Side-chain requirements of an antibody against a DUF370 domain-containing protein

A tryptophan on a strand, flanked by a charged helix and an acidic loop, was the most distinctive residue of the site studied on this DUF370 domain-containing protein from Eubacteriales. The binder was an antibody Fv, numbered here sequentially along each chain. Nothing was measured at the bench, and every structure and effect described was a computed prediction.

Target sequence: MYLYLGQSVVLPHREILAIFDLDNASWAYKTREFLERAEREGRSVWLTDDLPRSFILAGDGKSPPTVYLSSLSPSALVSRAERNSFE

Starting antibody: VH: QVQLVQSGAEMKKPGASVKVSCKASGYTGNYNQIHWVRQAPGQGLEWMGWINIIFGVTNYAQKFQDWVTMTRDTSINTAYMELRLRSDDTAVYYCARQVFRQGAYALLDWGQGTLVTVSS VL: DIQMTQSPSFLSASVGDRVTITCRASQGIGKALAWYQQKPGKAPKLLIYAASNLQRGVPSRFGGSGSGTEFTLTISSLQPEDFATYYCQQLGALTSTFGPGTKVEIK

Predicted complex (target, then binder):
């Protein structure tokens, strides 16, 4: 099972640690600080030229995760997985 | 779709600083990764650094670590590059917008360039 | 910083020739390499992203290949408008680097 994150990026479901909604949460200080730290450490991947609607943590759970910033909402991500769609 | 418009040419003396602006238009979001690239007359492209507009996070080429400062003003979609000038810093300074396509970054949209001339 | 080299530094070719330009990175960068064309007095123009993908509007005679540390740009049949300088750029690390460029001249 694979999850499409946008921009032709597809990850195996087992690599997905968490999915966060950016539309319905304020960019709280802690969320902004977390995303800023990922950017400084070279762990963020920007899949959109606009403000992102979600971010996805990916990795093995032992190392700092990669942070994908996507234009897809969490519901859009889940809908694509349920349709078994790739790209 | 995205246009990057840079500030005009500058003439400076060694030891002065220059601050070049790069204004983005035709873009609805308030984030970009903006790269700064310079080119001395008759020479190749030299990467200076990037700034993430949303966070203000910067990364500079090792050569420029103590010489360049990149900032931004998100309220007017403008990035800035400030450089403490030496006599060999005459160049055209470009800004460029990073995009992500097919698993990698590239610089798609480029400003028109700003000539900075350093003369004693 | 990752060092980038290009070869040749310049080449002279005739219209219709096949041209190959090579770019090498000092460390592996996967496919995180872009190619640019620059004409005098103009900003660089993106040709190839992700090592092998043509940017929209770039003629199909341009092609890119490679991964890791070695990459090539190929022009299958050189046209008069292709006389320019070509640069590779690595975007696979926290900092980026341009190659020194390859000038393509008409013979």

On the target, the tryptophan was Trp46, the helix carried Arg32, Leu35, Glu36, Glu39 and Arg40, and the loop held Asp49 and Asp50. The starting antibody met the helix through CDR-H2 and the aspartates through CDR-H1 and CDR-H3. Each mutant was compared with its parent, the best design up to that point. Below, antibody residues are marked heavy or light, and unmarked residues belong to the target.

Applied to the starting design, mutation of heavy phenylalanine 55 to glutamate was predicted to disfavor binding strongly. The CDR-H2 ring had lain against Trp27, Arg32, Leu35, Glu36, Glu39 and Trp46, whereas the mutant could not be placed reliably on the target. A carboxylate was probably a poor match for a surface that was partly nonpolar and already bordered by glutamates.

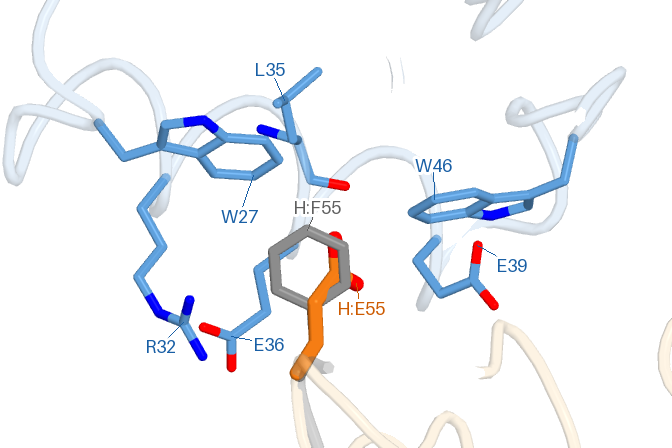
Heavy phenylalanine 55 to glutamate, laid onto the parent's pose near Trp27, Arg32, Leu35, Glu36, Glu39 and Trp46, with the old side chain gray, the new one orange and target residues blue. The close-ups each come from a single predicted structure, whose polar contacts are dashed; some don't hold up in repeat predictions, and the text doesn't count them.

The model suggested that heavy tyrosine 31 to asparagine left affinity about where it was. This CDR-H1 tyrosine had only grazed Asp49, and the asparagine brushed Asp49 and Leu51, while heavy Asn32 gained a hydrogen bond to the Asp49 backbone. In this pose the ring seemingly had little to lose.

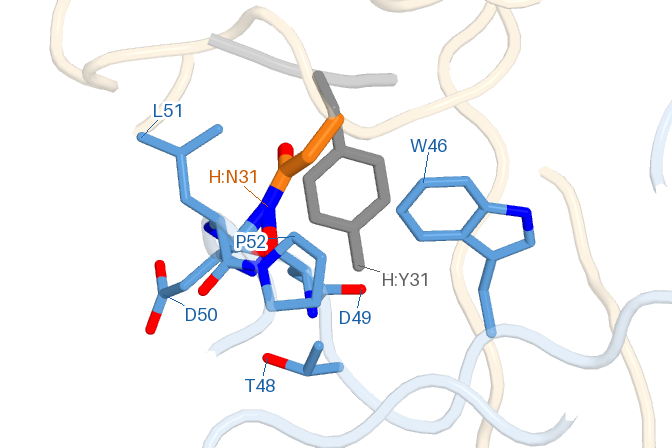
Heavy tyrosine 31 to asparagine, with Trp46, Asp49, Asp50 and Leu51.

Taken together, heavy tyrosine 31 to alanine and heavy tyrosine 105 to phenylalanine appeared in the model to disfavor binding severely. No dependable complex emerged. Heavy Tyr105, in CDR-H3, had formed a hydrogen bond to the Trp46 backbone, which a phenylalanine side chain cannot make. That loss was a plausible cause, although the alanine may also have contributed.

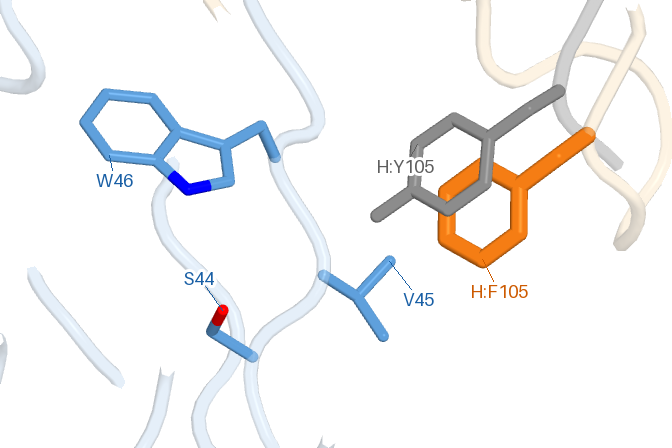
Heavy tyrosine 105 to phenylalanine, with Ser44, Val45 and Trp46.

Applied to the parent, heavy tyrosine 27 to isoleucine with heavy glycine 103 to serine was computed to be roughly binding-neutral. The isoleucine gave up the tyrosine's packing against Asp49. The serine skimmed Gln7, Ser8 and Val9, where glycine had skimmed only Gln7, and light Leu94 settled against Gly42. These shifts were either minor or offset one another.

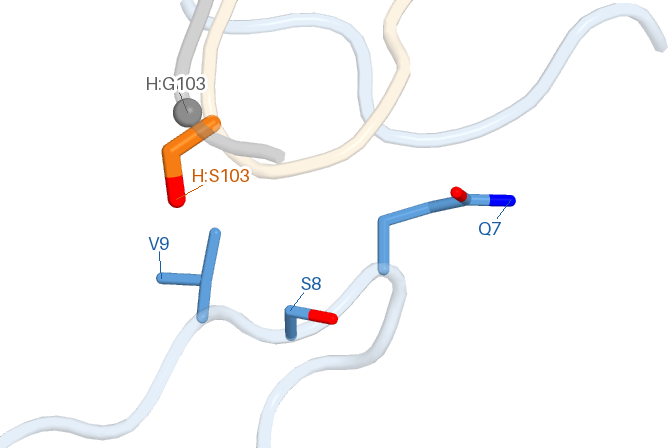
Heavy glycine 103 to serine, with Gln7, Ser8 and Val9.

The model indicated that heavy tyrosine 27 to arginine left affinity essentially unchanged. A positive charge might have suited the acidic loop, but the arginine made no lasting contact. As with isoleucine, the tyrosine's contact with Asp49 seemed dispensable.

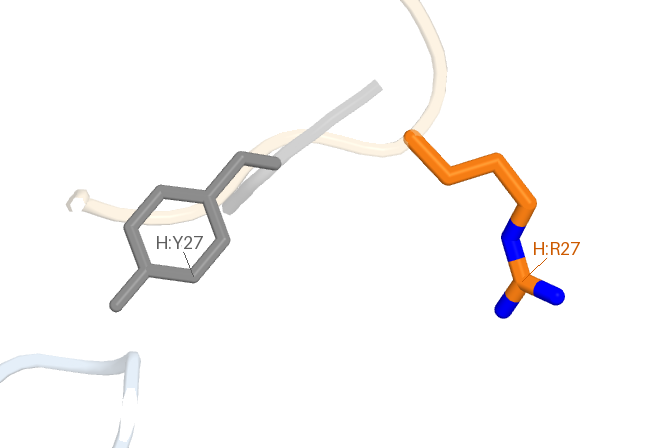
Heavy tyrosine 27 to arginine, with the parent laid onto the mutant's pose and no target residue near enough to draw.

As a pair, heavy asparagine 52 to histidine and heavy phenylalanine 55 to leucine appeared to weaken predicted binding greatly. The mutant found no credible pose. The asparagine had packed and hydrogen-bonded against Glu39, and the phenylalanine had spanned the helix and both tryptophans. Leucine may have been too small for that surface, or histidine badly shaped for Glu39, and the two effects could not be separated.

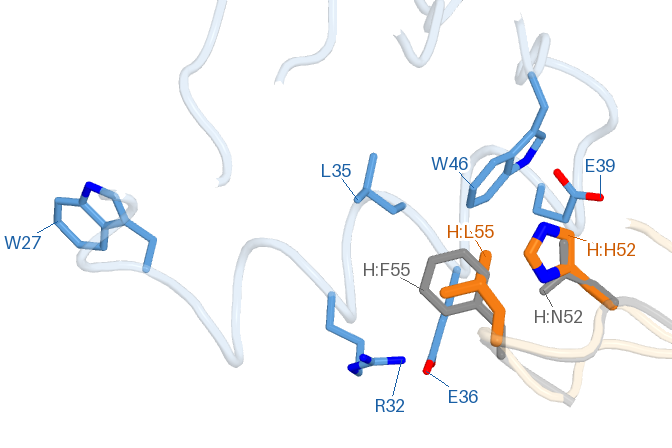
Heavy asparagine 52 to histidine and phenylalanine 55 to leucine, with Trp27, Arg32, Leu35, Glu36, Glu39 and Trp46.

Introduced into the parent, heavy isoleucine 54 to glutamine with heavy tyrosine 105 to leucine was predicted to disfavor binding sharply. The complex was again poorly defined. Heavy Ile54 had rested on Trp46 and made a backbone hydrogen bond with Arg32. Glutamine brought a polar group to that nonpolar contact, while leucine lacked the tyrosine's hydroxyl, so either could have been responsible.

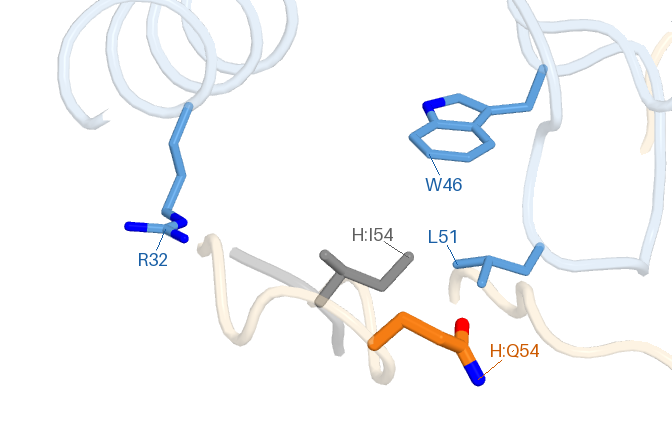
Heavy isoleucine 54 to glutamine, with Arg32, Trp46 and Leu51.

The model suggested that light alanine 93 to proline left affinity higher than before. The CDR-L3 alanine had made no persistent contact, whereas the proline packed against Gly42, as did its neighbor light Leu94. Glycine leaves the backbone open to close approach, and proline may also have stiffened the antibody loop. Elsewhere, heavy Asn32 gained a hydrogen bond to Asp49, heavy Phe100 left Gln7, and heavy Tyr105 bonded to the backbone of Ser44 instead of Trp46. This mutant became the parent.

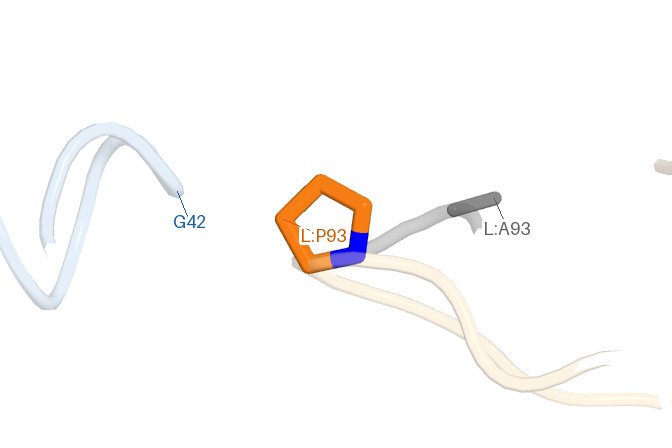
Light alanine 93 to proline, with Gly42 and with the previous parent laid onto the mutant's pose.

Taken on its own, heavy phenylalanine 100 to tyrosine appeared binding-neutral in the prediction. Both rings lay on the hydrophobic patch of Val9, Val45 and Leu47, so the added hydroxyl was apparently accommodated without benefit.

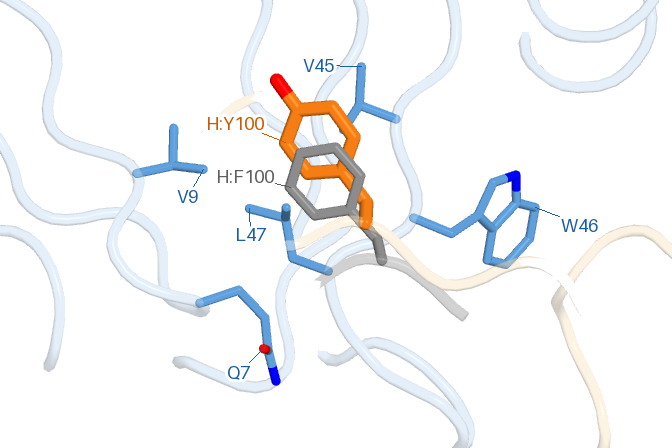
Heavy phenylalanine 100 to tyrosine, with Val9, Val45 and Leu47.

Applied to the parent, light lysine 31 to asparagine was predicted to have little effect on binding. Neither side chain at this CDR-L1 position engaged the target consistently, which probably explained why the charge did not matter.

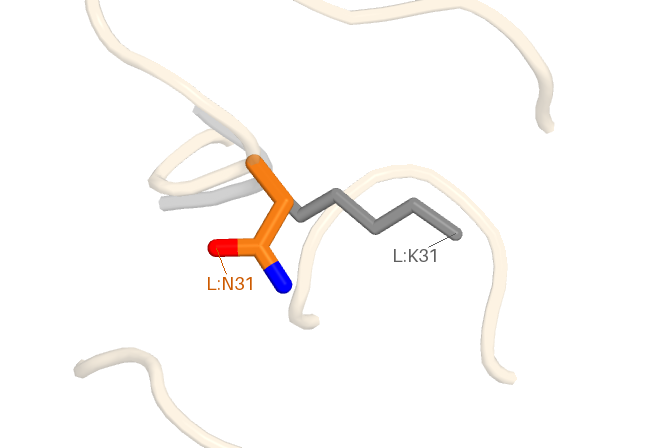
Light lysine 31 to asparagine, with no target residue close enough to show.

According to the model, heavy tyrosine 31 to leucine with heavy phenylalanine 100 to tyrosine left affinity lower than before. In the current parent, unlike the starting design, heavy Tyr31 packed against Trp46, Asp50 and Leu51, and leucine merely grazed Asp49. Heavy Gln102 lost its hydrogen bond to Ser8, and new packing of heavy Tyr27 on Asp49 and heavy Asn32 on Trp46 did not compensate. Since heavy Tyr100 kept its contacts and had been neutral alone, the leucine was the likelier cause.

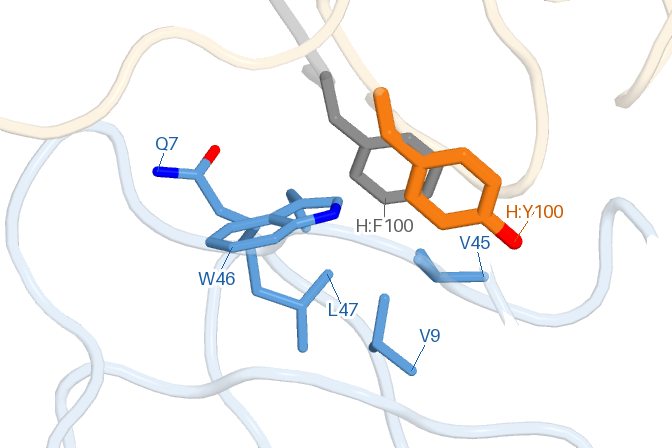
Heavy phenylalanine 100 to tyrosine in the double mutant, with Val9, Val45 and Leu47.

In combination, heavy valine 57 to alanine and light leucine 94 to threonine appeared to cause a large fall in predicted affinity. No trustworthy pose remained. The valine had covered Glu36, Glu39 and Arg40, and the leucine Glu41 and Gly42. Both mutations removed nonpolar bulk around the end of the helix, where even charged residues offer aliphatic stems for packing, but their shares of the loss were unresolved.

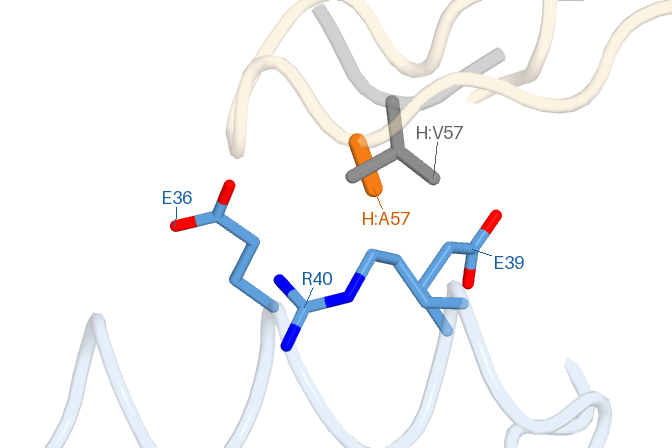
Heavy valine 57 to alanine, with Glu36, Glu39 and Arg40.

Applied to the parent, heavy glutamine 102 to glutamate was modelled as binding-neutral. The hydrogen bond to Ser8 persisted, presumably because a serine can donate to either an amide or a carboxylate.

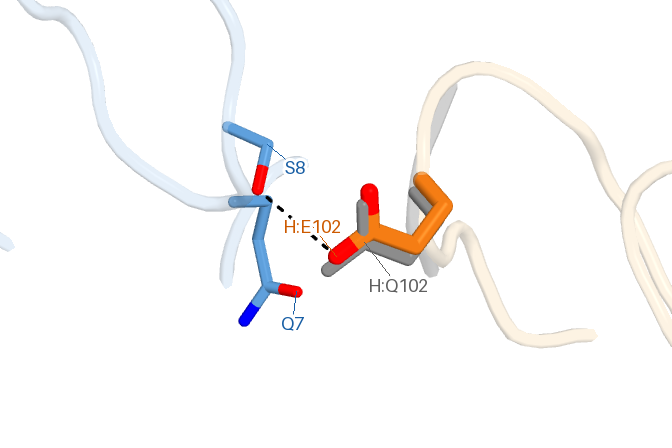
Heavy glutamine 102 to glutamate, with Gln7 and Ser8.

The model suggested that heavy valine 99 to isoleucine with heavy tyrosine 105 to alanine lowered affinity. The valine's faint contact with Asp49 and the tyrosine's bond to the Ser44 backbone both disappeared. Heavy Arg101 also lost its salt bridge with Asp49, and heavy Phe55 its packing on Glu39. Every mutant lacking heavy Tyr105 had fared badly, which pointed to that residue, although it was never changed alone.

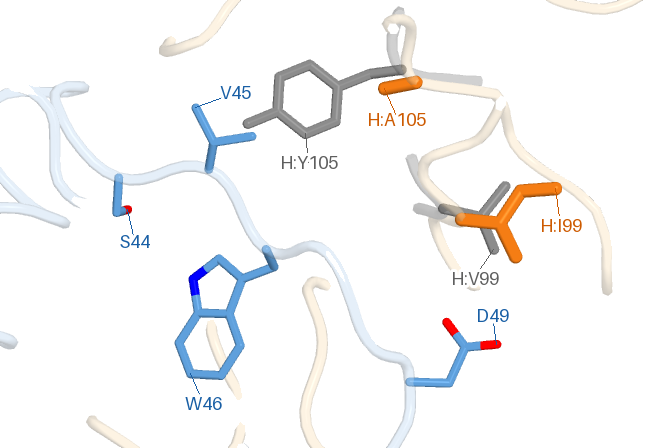
Heavy valine 99 to isoleucine and tyrosine 105 to alanine, with Ser44, Val45, Trp46 and Asp49.

Taken alone, heavy asparagine 32 to isoleucine appeared in the model to disfavor binding. The mutation exchanged a hydrogen bond to Asp49 for packing against Trp46. A branched nonpolar group beside the carboxylate probably cost more than the new contact returned.

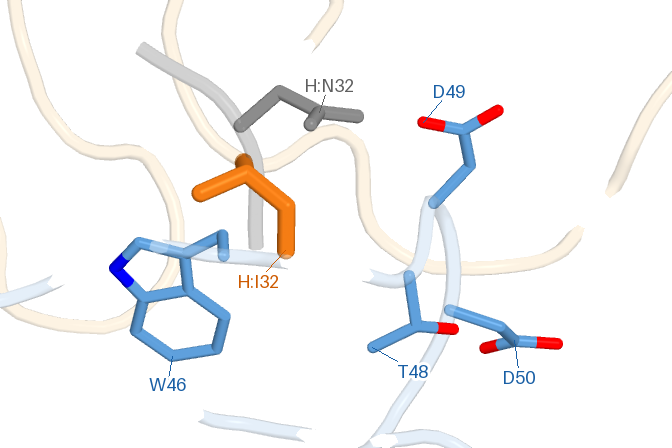
Heavy asparagine 32 to isoleucine, with Trp46, Asp49 and Asp50.

Applied together to the parent, heavy phenylalanine 100 to tyrosine and heavy glutamine 102 to glutamate were predicted to be binding-neutral. The ring stayed on Val9, Val45 and Leu47, and the bond to Ser8 survived, as in the single mutants.

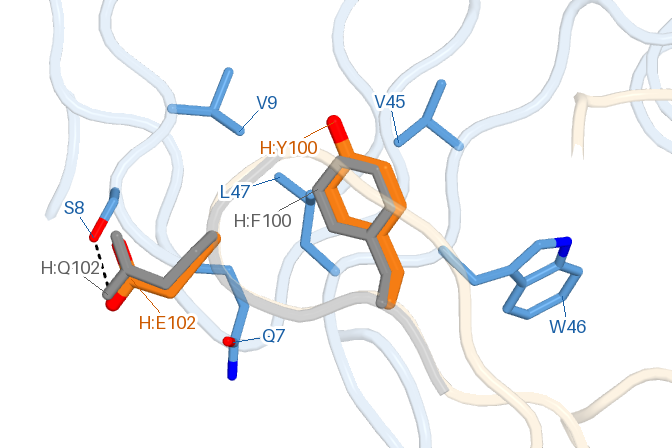
Heavy phenylalanine 100 to tyrosine and glutamine 102 to glutamate, with Ser8, Val9, Val45 and Leu47.

The model suggested that heavy asparagine 52 to arginine with heavy phenylalanine 100 to tyrosine raised affinity. Arginine replaced the hydrogen bond to Glu39 with a salt bridge, kept the packing there and also reached Trp46. Heavy Tyr27 gained contact with Asp50 and heavy Tyr31 with Trp27, while heavy Asn32 lost its bond to Asp49, which was evidently not essential. Heavy Tyr100 held the same patch and had been neutral alone, so the gain most likely came from the arginine, whose long cationic side chain suited an acid beside an aromatic ring. Both mutations passed into the new parent.

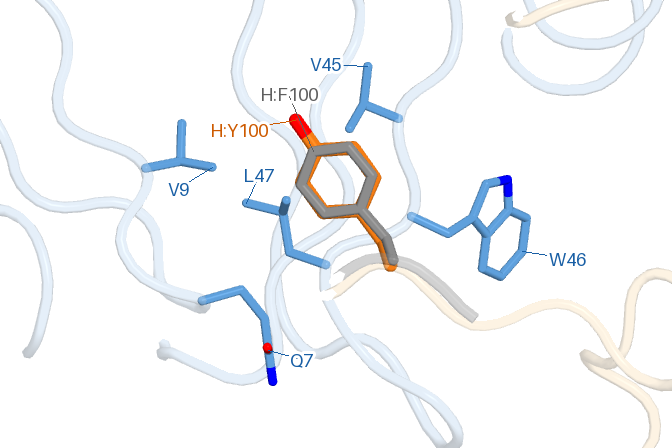
Heavy phenylalanine 100 to tyrosine in the mutant also carrying heavy Arg52, with Val9, Val45 and Leu47.

Taken on its own, heavy isoleucine 53 to methionine appeared to leave predicted binding unaltered. Although it lay between interface residues of CDR-H2, neither side chain held a contact with the target.

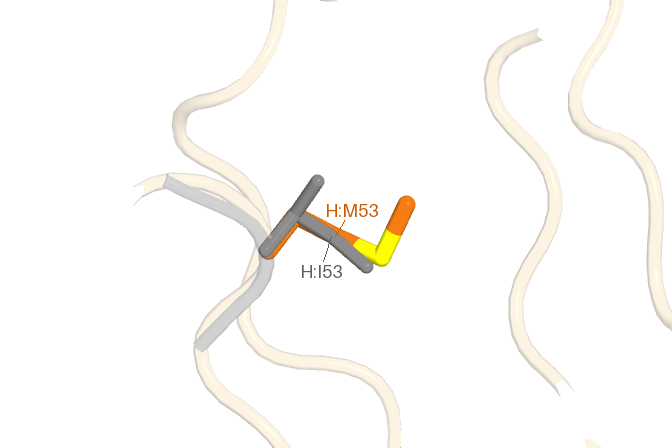
Heavy isoleucine 53 to methionine, with no target residue within drawing range.

The best design overall thus carried light alanine 93 to proline, heavy asparagine 52 to arginine and heavy phenylalanine 100 to tyrosine. Its interface was modelled with confidence, and its predicted binding was far better than that of the starting antibody.

Final antibody: VH: QVQLVQSGAEMKKPGASVKVSCKASGYTGNYNQIHWVRQAPGQGLEWMGWIRIIFGVTNYAQKFQDWVTMTRDTSINTAYMELRLRSDDTAVYYCARQVYRQGAYALLDWGQGTLVTVSS VL: DIQMTQSPSFLSASVGDRVTITCRASQGIGKALAWYQQKPGKAPKLLIYAASNLQRGVPSRFGGSGSGTEFTLTISSLQPEDFATYYCQQLGPLTSTFGPGTKVEIK

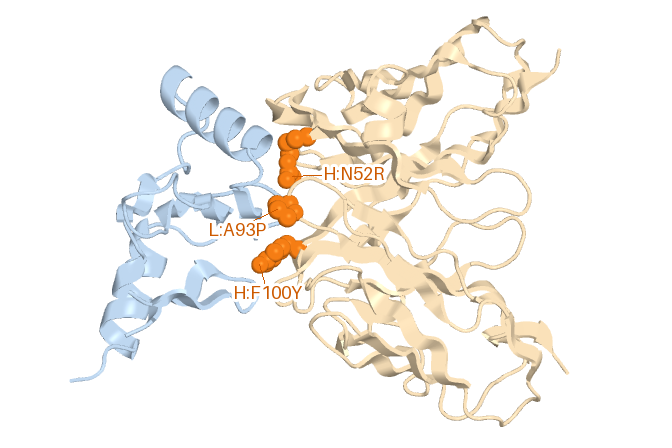
The final complex, with the target pale blue, the antibody pale orange and the side chains that differ from the start as orange spheres.

Overall, the predictions favored a binder that covered Trp46 and the adjoining helix with nonpolar side chains and met the nearby acids with positive charge or hydrogen bonds. In CDR-H2 this meant an aromatic ring at heavy 55, aliphatic residues at heavy 54 and 57, and arginine at heavy 52, which joined heavy Gln33 at Glu39. Heavy Arg97 and Arg101 paired with Asp49, though neither was varied. Proline at light 93 and leucine at light 94 extended the interface to Gly42. Tyrosine was favored at heavy 105, within reach of the target backbone, and at heavy 31 once it packed against Trp46. Either phenylalanine or tyrosine served at heavy 100, and either glutamine or glutamate at heavy 102.

The predictions argued most directly against an acid at heavy 55 and a branched nonpolar residue at heavy 32. Less certainly, because the evidence came from double mutants, they discouraged replacing heavy Tyr31 or Tyr105 and putting smaller or more polar residues at heavy 54, heavy 57 or light 94. The changes tried at heavy 27, heavy 53 and light 31, whose new side chains did not engage the target, offered no predicted gain.